Engineer: What is the starting design, and how does it sit?

Analyst: It is a nanobody against a cupin domain-containing protein from Actinomycetes.

Engineer: The target sequence is MDASDGRRTAVYRIEAQPGEPRLSEAHMPRTAEHLMIGAGRALAGPAGEPVELGPGDYLTHPGDAPHVFQALEPGTSAVIVMEHR

The starting nanobody, numbered sequentially, is QVQLQESGGGLVQPGGSLRLSCAASGDLISLLIVGWYRQAPGHQRELVAVKGSRRLTHYTESVKGRFTISRDNARKMVYLQMNSLKPEDTAVYYCNAVITYRGGGEDRFGVYWGQGTQVTVSS

Backbone model:
């Protein structure tokens, strides 16, 4: 990965089973995360105020703060788009 | 420097009830997301219930209507009331929390597990 551009988009597909919350640290300034749930349900967002998302729900939040993701149902799927500025 | 400690497990007959407790201690400032998980022998650990700081509450399908997760933020306690227990509820139950704590003079976030408490449901 070449980060010298500073303008990069990464797209991730996630299929997850219910499990523990995944906590991500706030060490990536100028980062935004876009999350869309395809199937199932998930807990996601800033660690201090996460929200429950169902199929078709969309969430965006700054990547420069601690955030969580946790699948709540079997067969949960999501697309995550990370924008680096 | 933060610890979660479960209690309240034991042996109970089918149809019975138990209340699990989880005490958080140490340099913890607040509980953000709390949850209960369980692991039966030969199985992976599975989510039972999760609760956020406000209205978020979610239960795995097999326990809906029978189990209730709750929390006491002032005392840093998490609870799981388990009613109408069935043999398939037999497992080690673990408390998990996403917390804020003071580390190195700064507020930080972390995910912590307790050591587990055994629940056995049998005739």
């Amino acid at each position: 990965m070449d980060a010298s551009d500073g303008r990069r988009t990464a797209v991730y597909r996630i299929e997850a089973q219910p499990g523990e919350p995944r906590l991500s640290e706030a060490h990536m300034p100028r980062t935004a995360e876009h999350l869309m749930i395809g199937a199932g349900r998930a807990l996601a967002g800033p660690a201090g105020e996460p929200v429950e998302l169902g199929p078709g729900d969309y969430l965006t939040h700054p990547g420069d703060a601690p955030h969580v993701f946790q699948a709540l149902e079997p067969g949960t799927s999501a697309v995550i788009v990370m924008e680096h500025r | 420097q933060v610890q979660l400690q479960e209690s309240g497990g034991g042996l109970v007959q089918p149809g019975g009830s138990l209340r699990l407790s989880c005490a958080a201690s140490g340099d913890l400032i607040s509980l953000l997301i709390v949850g209960w998980y369980r692991q039966a022998p030969g199985h992976q650990r599975e989510l039972v219930a999760v609760k956020g700081s406000r209205r978020l509450t979610h239960y795995t399908e097999s326990v809906k209507g029978r189990f209730t997760i709750s929390r006491d933020n002032a005392r840093k306690m998490v609870y799981l009331q388990m009613n109408s227990l069935k043999p398939e509820d037999t497992a080690v139950y673990y408390c998990n929390a996403v917390i804020t704590y003071r580390g190195g003079g700064e507020d930080r976030f972390g995910v912590y597990w307790g050591q587990g408490t055994q629940v056995t449901v049998s005739s």

Analyst: All structures and outcomes here come from computer predictions, not experiments. The nanobody's Ile33 in CDR1 lies against target Leu43, Pro50 and Val68, while CDR2 reaches Leu43, Glu52 and Leu72, and CDR3 covers Pro21, Leu23, Ala47 and Pro66. In the framework, Tyr37 and Trp113 hydrogen-bond to target Gln70 and Glu20 respectively, and Leu47 meets target Pro18 and Leu72.

Engineer: What does Ser53→Asn do? This CDR2 serine grazes target Gly48.

Analyst: Predicted affinity is essentially unchanged. Asparagine also only skims Gly48, so the starting design remains the current lead.

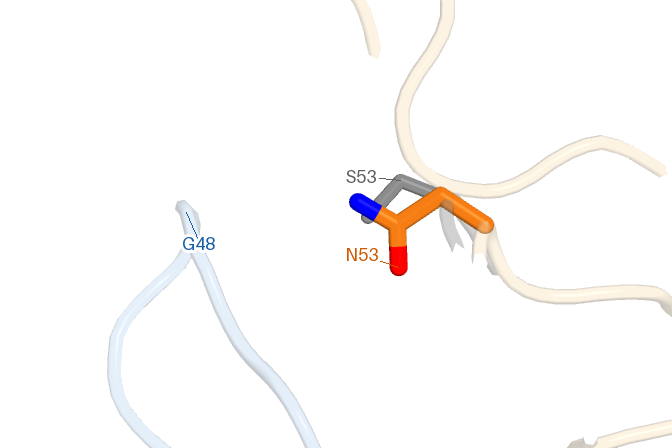
Ser53→Asn beside target Gly48, with the old side chain gray, the new one orange and the target blue. Here and below, any dashes link polar atoms that lie close in one sampled model; the text goes by what most predictions agree on, which may be fewer bonds.

Engineer: And Leu56→Tyr + Phe109→Trp? Leu56 in CDR2 touches target Leu43 and Glu52; Phe109 in CDR3 touches Leu23, Ala47 and Pro66.

Analyst: Predicted binding is weaker. Tyrosine keeps its partners, but tryptophan loses Ala47. The larger rings may fit poorly, though either could be responsible.

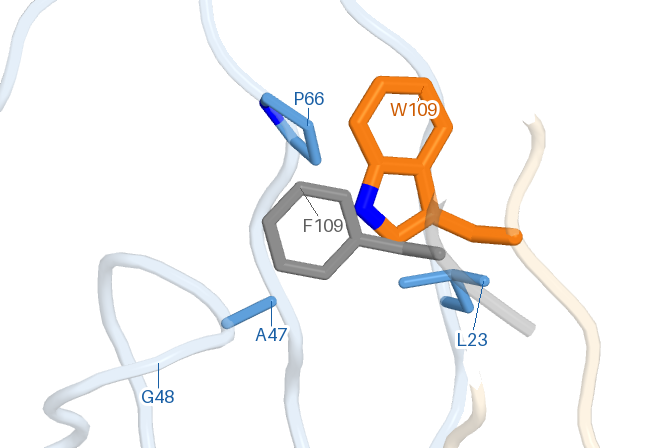
Phe109→Trp with target Leu23, Ala47, Gly48 and Pro66.

Engineer: What about Val50→Ser, where CDR2 brushes target Gln70 and Leu72?

Analyst: Predicted affinity is lower, despite a new hydrogen bond to Gln70. That bond may not repay the loss of valine's nonpolar bulk.

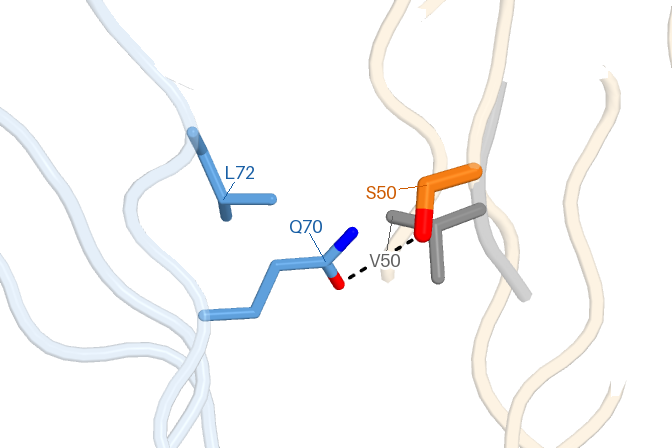
Val50→Ser with target Gln70 and Leu72.

Engineer: Asn96 in CDR3 lightly touches target Pro21. How does Asn96→Arg fare?

Analyst: Predicted binding is far weaker, and the nanobody cannot be placed reliably. A long, charged side chain may be hard to accommodate here.

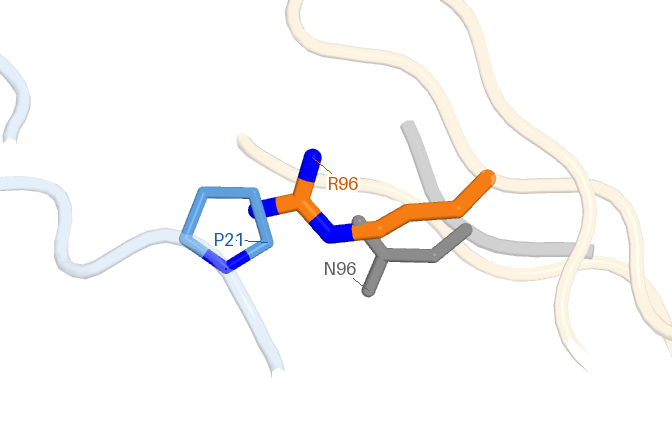
Asn96→Arg near target Pro21.

Engineer: His58 in CDR2 rests on target Leu72 and hydrogen-bonds to its backbone. What about His58→Tyr?

Analyst: Predicted affinity holds steady. Tyrosine preserves both interactions, suggesting that either polar ring serves.

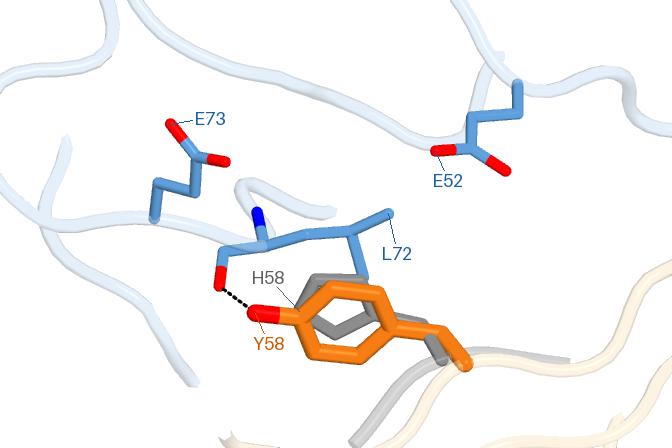
His58→Tyr with target Glu52, Leu72 and Glu73.

Engineer: And Asn96→Ser, at that light contact with target Pro21?

Analyst: This mutant has lower predicted affinity. Serine makes no lasting contact, perhaps being too short. The nanobody's Val98 gains target Leu23, but Trp113 loses its hydrogen bond to Glu20.

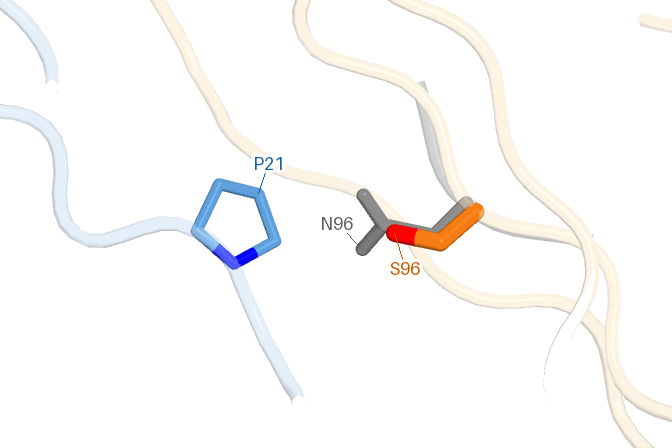
Asn96→Ser near target Pro21.

Engineer: What about Ser53→Arg + Phe109→Tyr? The serine skims target Gly48, and the phenylalanine covers Leu23, Ala47 and Pro66.

Analyst: Predicted binding is stronger, making this the current lead. Arginine hydrogen-bonds to the Gly48 backbone and forms a salt bridge with target Glu49, while tyrosine keeps phenylalanine's partners. Arginine's reach and charge plausibly help, but neither mutation is isolated.

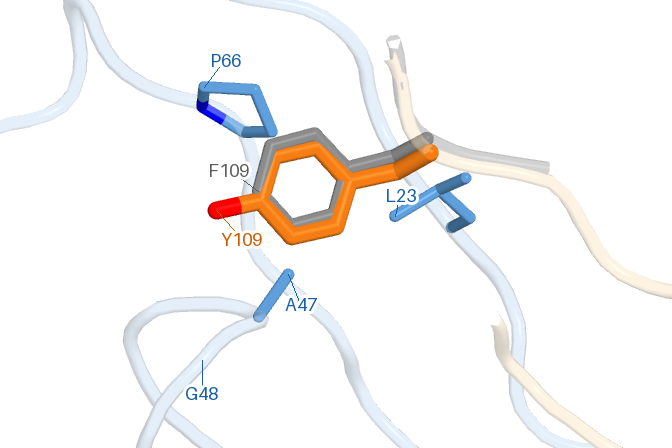
Phe109→Tyr with target Leu23, Ala47, Gly48 and Pro66.

Engineer: How about Asn96→Asp + Gly110→Ser in CDR3? Asn96 now grazes target Glu20 and Pro21, and Gly110 grazes Leu23.

Analyst: Predicted affinity is much lower, with no dependable binding arrangement. Aspartate might repel Glu20, or the loop might need glycine's flexibility.

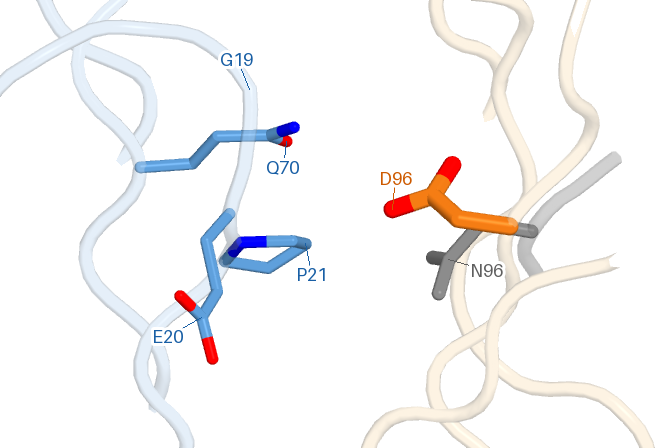
Asn96→Asp with target Gly19, Glu20, Pro21 and Gln70.

Engineer: And Arg53→Lys + Leu56→Gly? The arginine engages target Gly48 and Glu49, the leucine Leu43 and Glu52.

Analyst: The pair weakens predicted binding. Neither replacement stays in contact, although the nanobody's Leu32 settles against target Ala47 and Gly48. Lysine keeps the charge without reproducing arginine's bonds, and glycine removes a nonpolar side chain; either loss could matter.

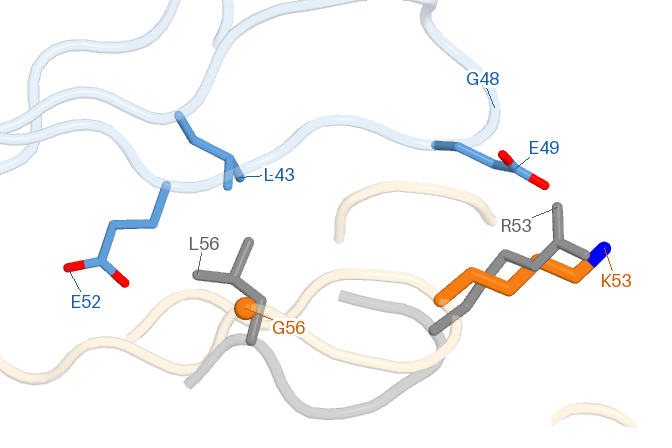
Arg53→Lys + Leu56→Gly with target Leu43, Gly48, Glu49 and Glu52.

Engineer: What happens with Asn96→Thr + Tyr109→Trp? Asn96 brushes target Glu20 and Pro21; Tyr109 covers Leu23, Ala47 and Pro66.

Analyst: Predicted binding is much weaker. The nanobody shifts, with threonine meeting Leu23 and tryptophan hydrogen-bonding to target Ser24 and touching Ala26, Ala65 and Pro66. CDR1 gains contacts, but Ile33 leaves target Leu43, Tyr37 leaves Glu20, and Arg53 loses its Gly48 bond. The new contacts seem a poor exchange.

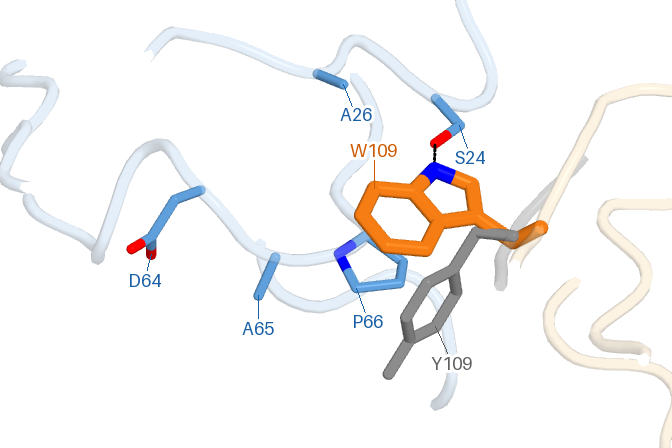
Tyr109→Trp with target Ser24, Ala26, Asp64, Ala65 and Pro66, the old binder overlaid on the new pose.

Engineer: And Asn96→Tyr + Tyr109→Leu, starting from those same contacts?

Analyst: Predicted affinity is far lower. Leucine keeps the old partners, while Tyr96 lies on target Pro21 and hydrogen-bonds to Gln70. Despite added packing elsewhere, the nanobody's Tyr37 loses its Gln70 bond and Glu20 contact, so the new tyrosine may be displacing it.

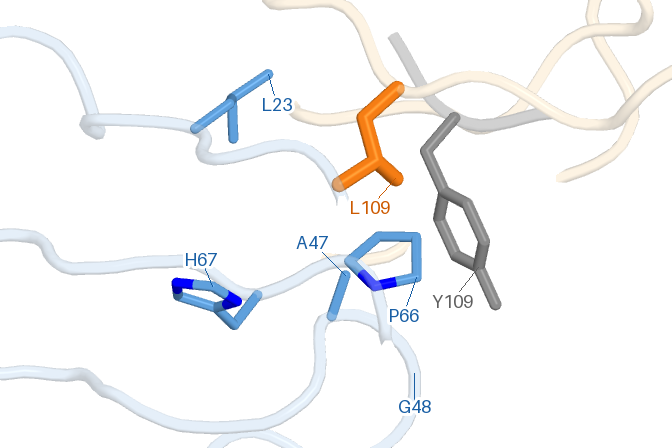
Tyr109→Leu with target Leu23, Ala47, Gly48, Pro66 and His67.

Engineer: What about Arg53→Leu + Val111→Tyr? Arg53 bonds to target Gly48 and Glu49, and Val111 in CDR3 touches Leu23.

Analyst: The result is far weaker predicted binding. Leucine only skims Gly48, and tyrosine trades Leu23 for packing and a hydrogen bond at target Glu20. Losing the salt bridge, the nonpolar contact or both could explain it.

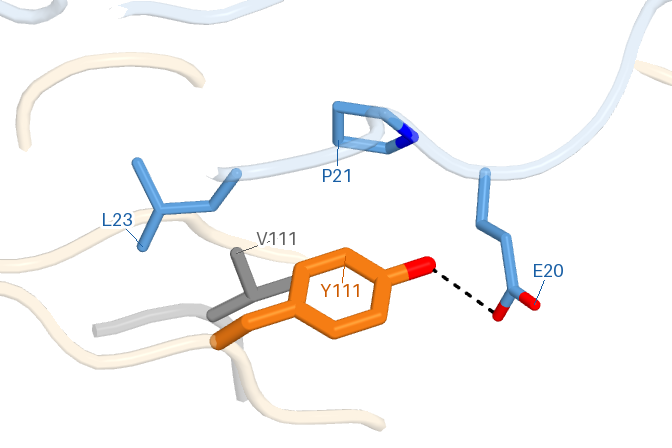
Val111→Tyr with target Glu20, Pro21 and Leu23.

Engineer: How does Tyr109→Val fare, replacing the ring over target Leu23, Ala47 and Pro66?

Analyst: Predicted affinity is about the same, so the current lead stays. Valine retains Leu23 and Pro66, and the nanobody's Leu32 leans onto Ala47 and Gly48. A ring appears dispensable, which casts more suspicion on Tyr96 in the earlier pairing with Leu109.

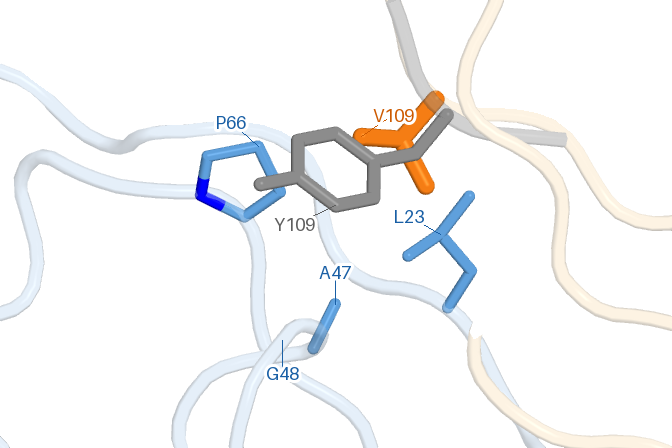
Tyr109→Val with target Leu23, Ala47, Gly48 and Pro66.

Engineer: And Leu32→Phe + Tyr109→Arg? Leu32 in CDR1 grazes target Ala47 and Gly48; Tyr109 covers Leu23, Ala47 and Pro66.

Analyst: Predicted binding is much weaker, and the nanobody's placement becomes uncertain. Arginine may suit that nonpolar patch badly, or phenylalanine may crowd the target loop.

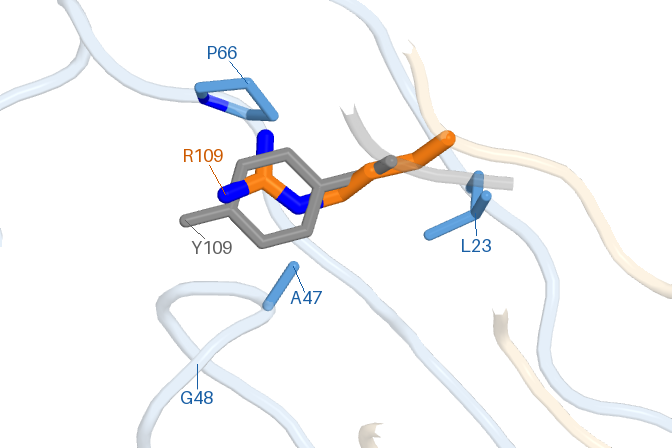
Tyr109→Arg with target Leu23, Ala47, Gly48 and Pro66.

Engineer: What does Leu32→Asn do to that light contact with target Ala47 and Gly48?

Analyst: Predicted affinity is higher, and this mutant becomes the current lead. Asparagine hydrogen-bonds to the Ala47 backbone and rests against Gly48. With such small target residues, the backbone is accessible, which probably suits an amide. His58 also gains target Glu73 and Tyr109 gains Gly48, while Tyr37 loses Gly19 and Trp113 loses its Glu20 bond.

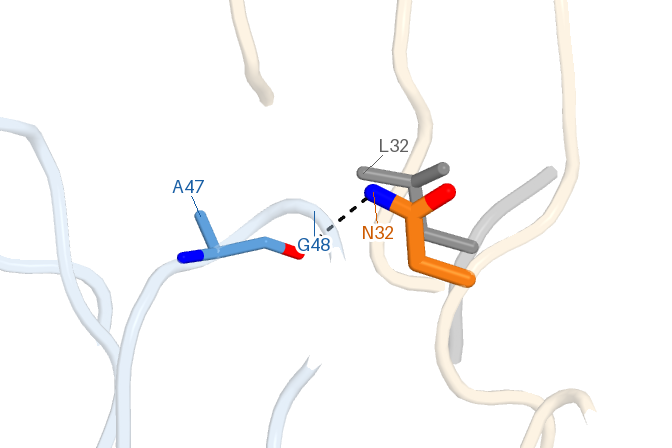
Leu32→Asn with target Ala47 and Gly48.

Engineer: And His58→Val? The histidine now touches target Leu72 and Glu73, keeping its backbone bond to Leu72.

Analyst: Predicted binding is weaker. Valine still touches Leu72 but loses Glu73 and the hydrogen bond, and the nanobody's Leu47 also leaves Leu72, amid other contact changes. Since tyrosine kept the bond and was tolerated, a polar ring seems useful here.

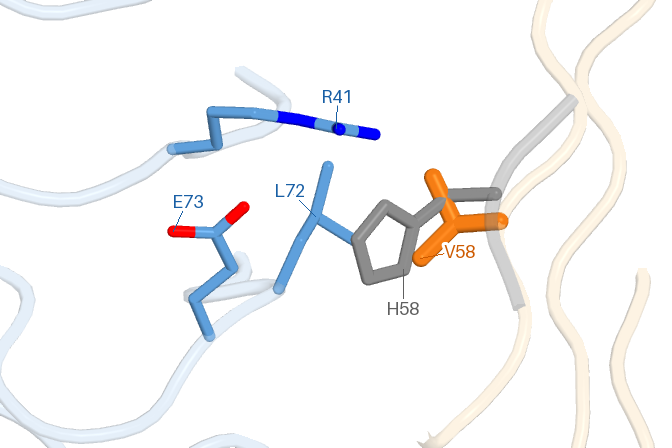
His58→Val with target Arg41, Leu72 and Glu73.

Engineer: What about Ile29→Val, at a CDR1 position without lasting target contact?

Analyst: Predicted affinity is comparable, so the mutation is not kept. Valine also stays clear of the target, and Ile33 loses target Val68 without evident cost.

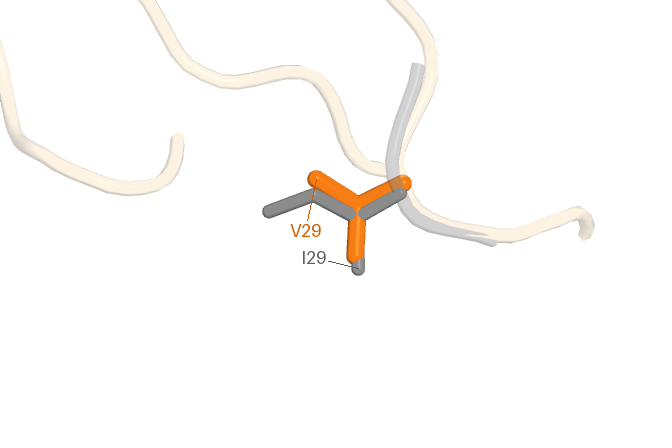
Ile29→Val, with no target residue close enough to draw.

Engineer: And Gly52→Thr + Asn96→His? The nanobody's Gly52 in CDR2 has no persistent contact, and Asn96 brushes target Pro21.

Analyst: Predicted binding is stronger, giving a new current lead. Threonine meets target Leu43, and histidine lies against Glu20 and Pro21. Ile33 gains Pro21 and Tyr37 regains Gly19, while Asn32 loses Gly48 and His58 loses Glu73. Both replacements may fill spare space, but their contributions cannot be separated.

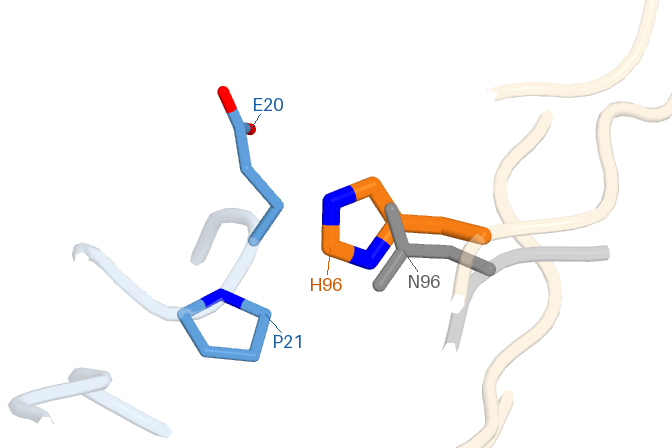
Asn96→His with target Glu20 and Pro21.

Engineer: Which design is best overall?

Analyst: That one, carrying Leu32→Asn + Gly52→Thr + Ser53→Arg + Asn96→His + Phe109→Tyr. Its predicted affinity is far higher than the starting design's, and its interface is modelled with confidence. Its sequence is QVQLQESGGGLVQPGGSLRLSCAASGDLISLNIVGWYRQAPGHQRELVAVKTRRRLTHYTESVKGRFTISRDNARKMVYLQMNSLKPEDTAVYYCHAVITYRGGGEDRYGVYWGQGTQVTVSS

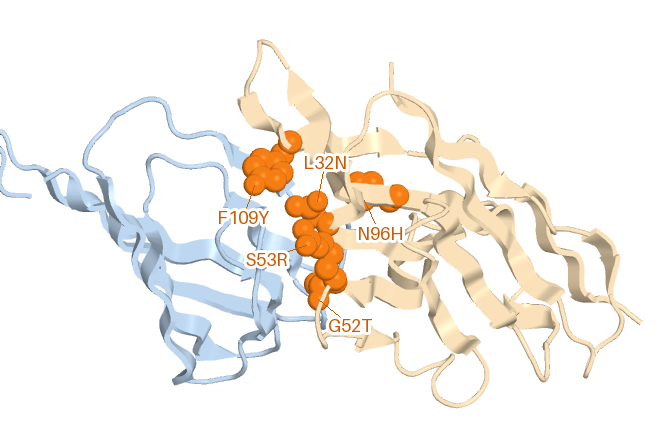
The final complex, target pale blue and binder pale orange, with side chains that differ from the start as orange spheres.

Engineer: What does this target want from a binder?

Analyst: The predictions favor nonpolar packing edged with hydrogen bonds. On the nanobody, Ile33, Thr52 and Leu56 cover target Leu43, Val98 and Val111 meet Pro21 and Leu23, and Leu47 meets Pro18 and Leu72. Position 109 accepts tyrosine or valine over target Leu23 and Pro66. Tyr37 bonds to target Gln70, while asparagine at 32 and histidine or tyrosine at 58 bond to the target backbone at Ala47 and Leu72.

Position 96 looks selective: histidine, paired with Thr52, features in the only improvement involving it. Arginine at 53 also arrives in an improving pair, though its bonds are not among the final model's contacts.

The predictions argue against serine at 50, valine at 58, and arginine or serine at 96. Tryptophan or arginine at 109 and aspartate, threonine or tyrosine at 96 are suspect, but appear only in pairs. Here, a new hydrogen bond tends to go with stronger predicted binding only when the surrounding packing survives.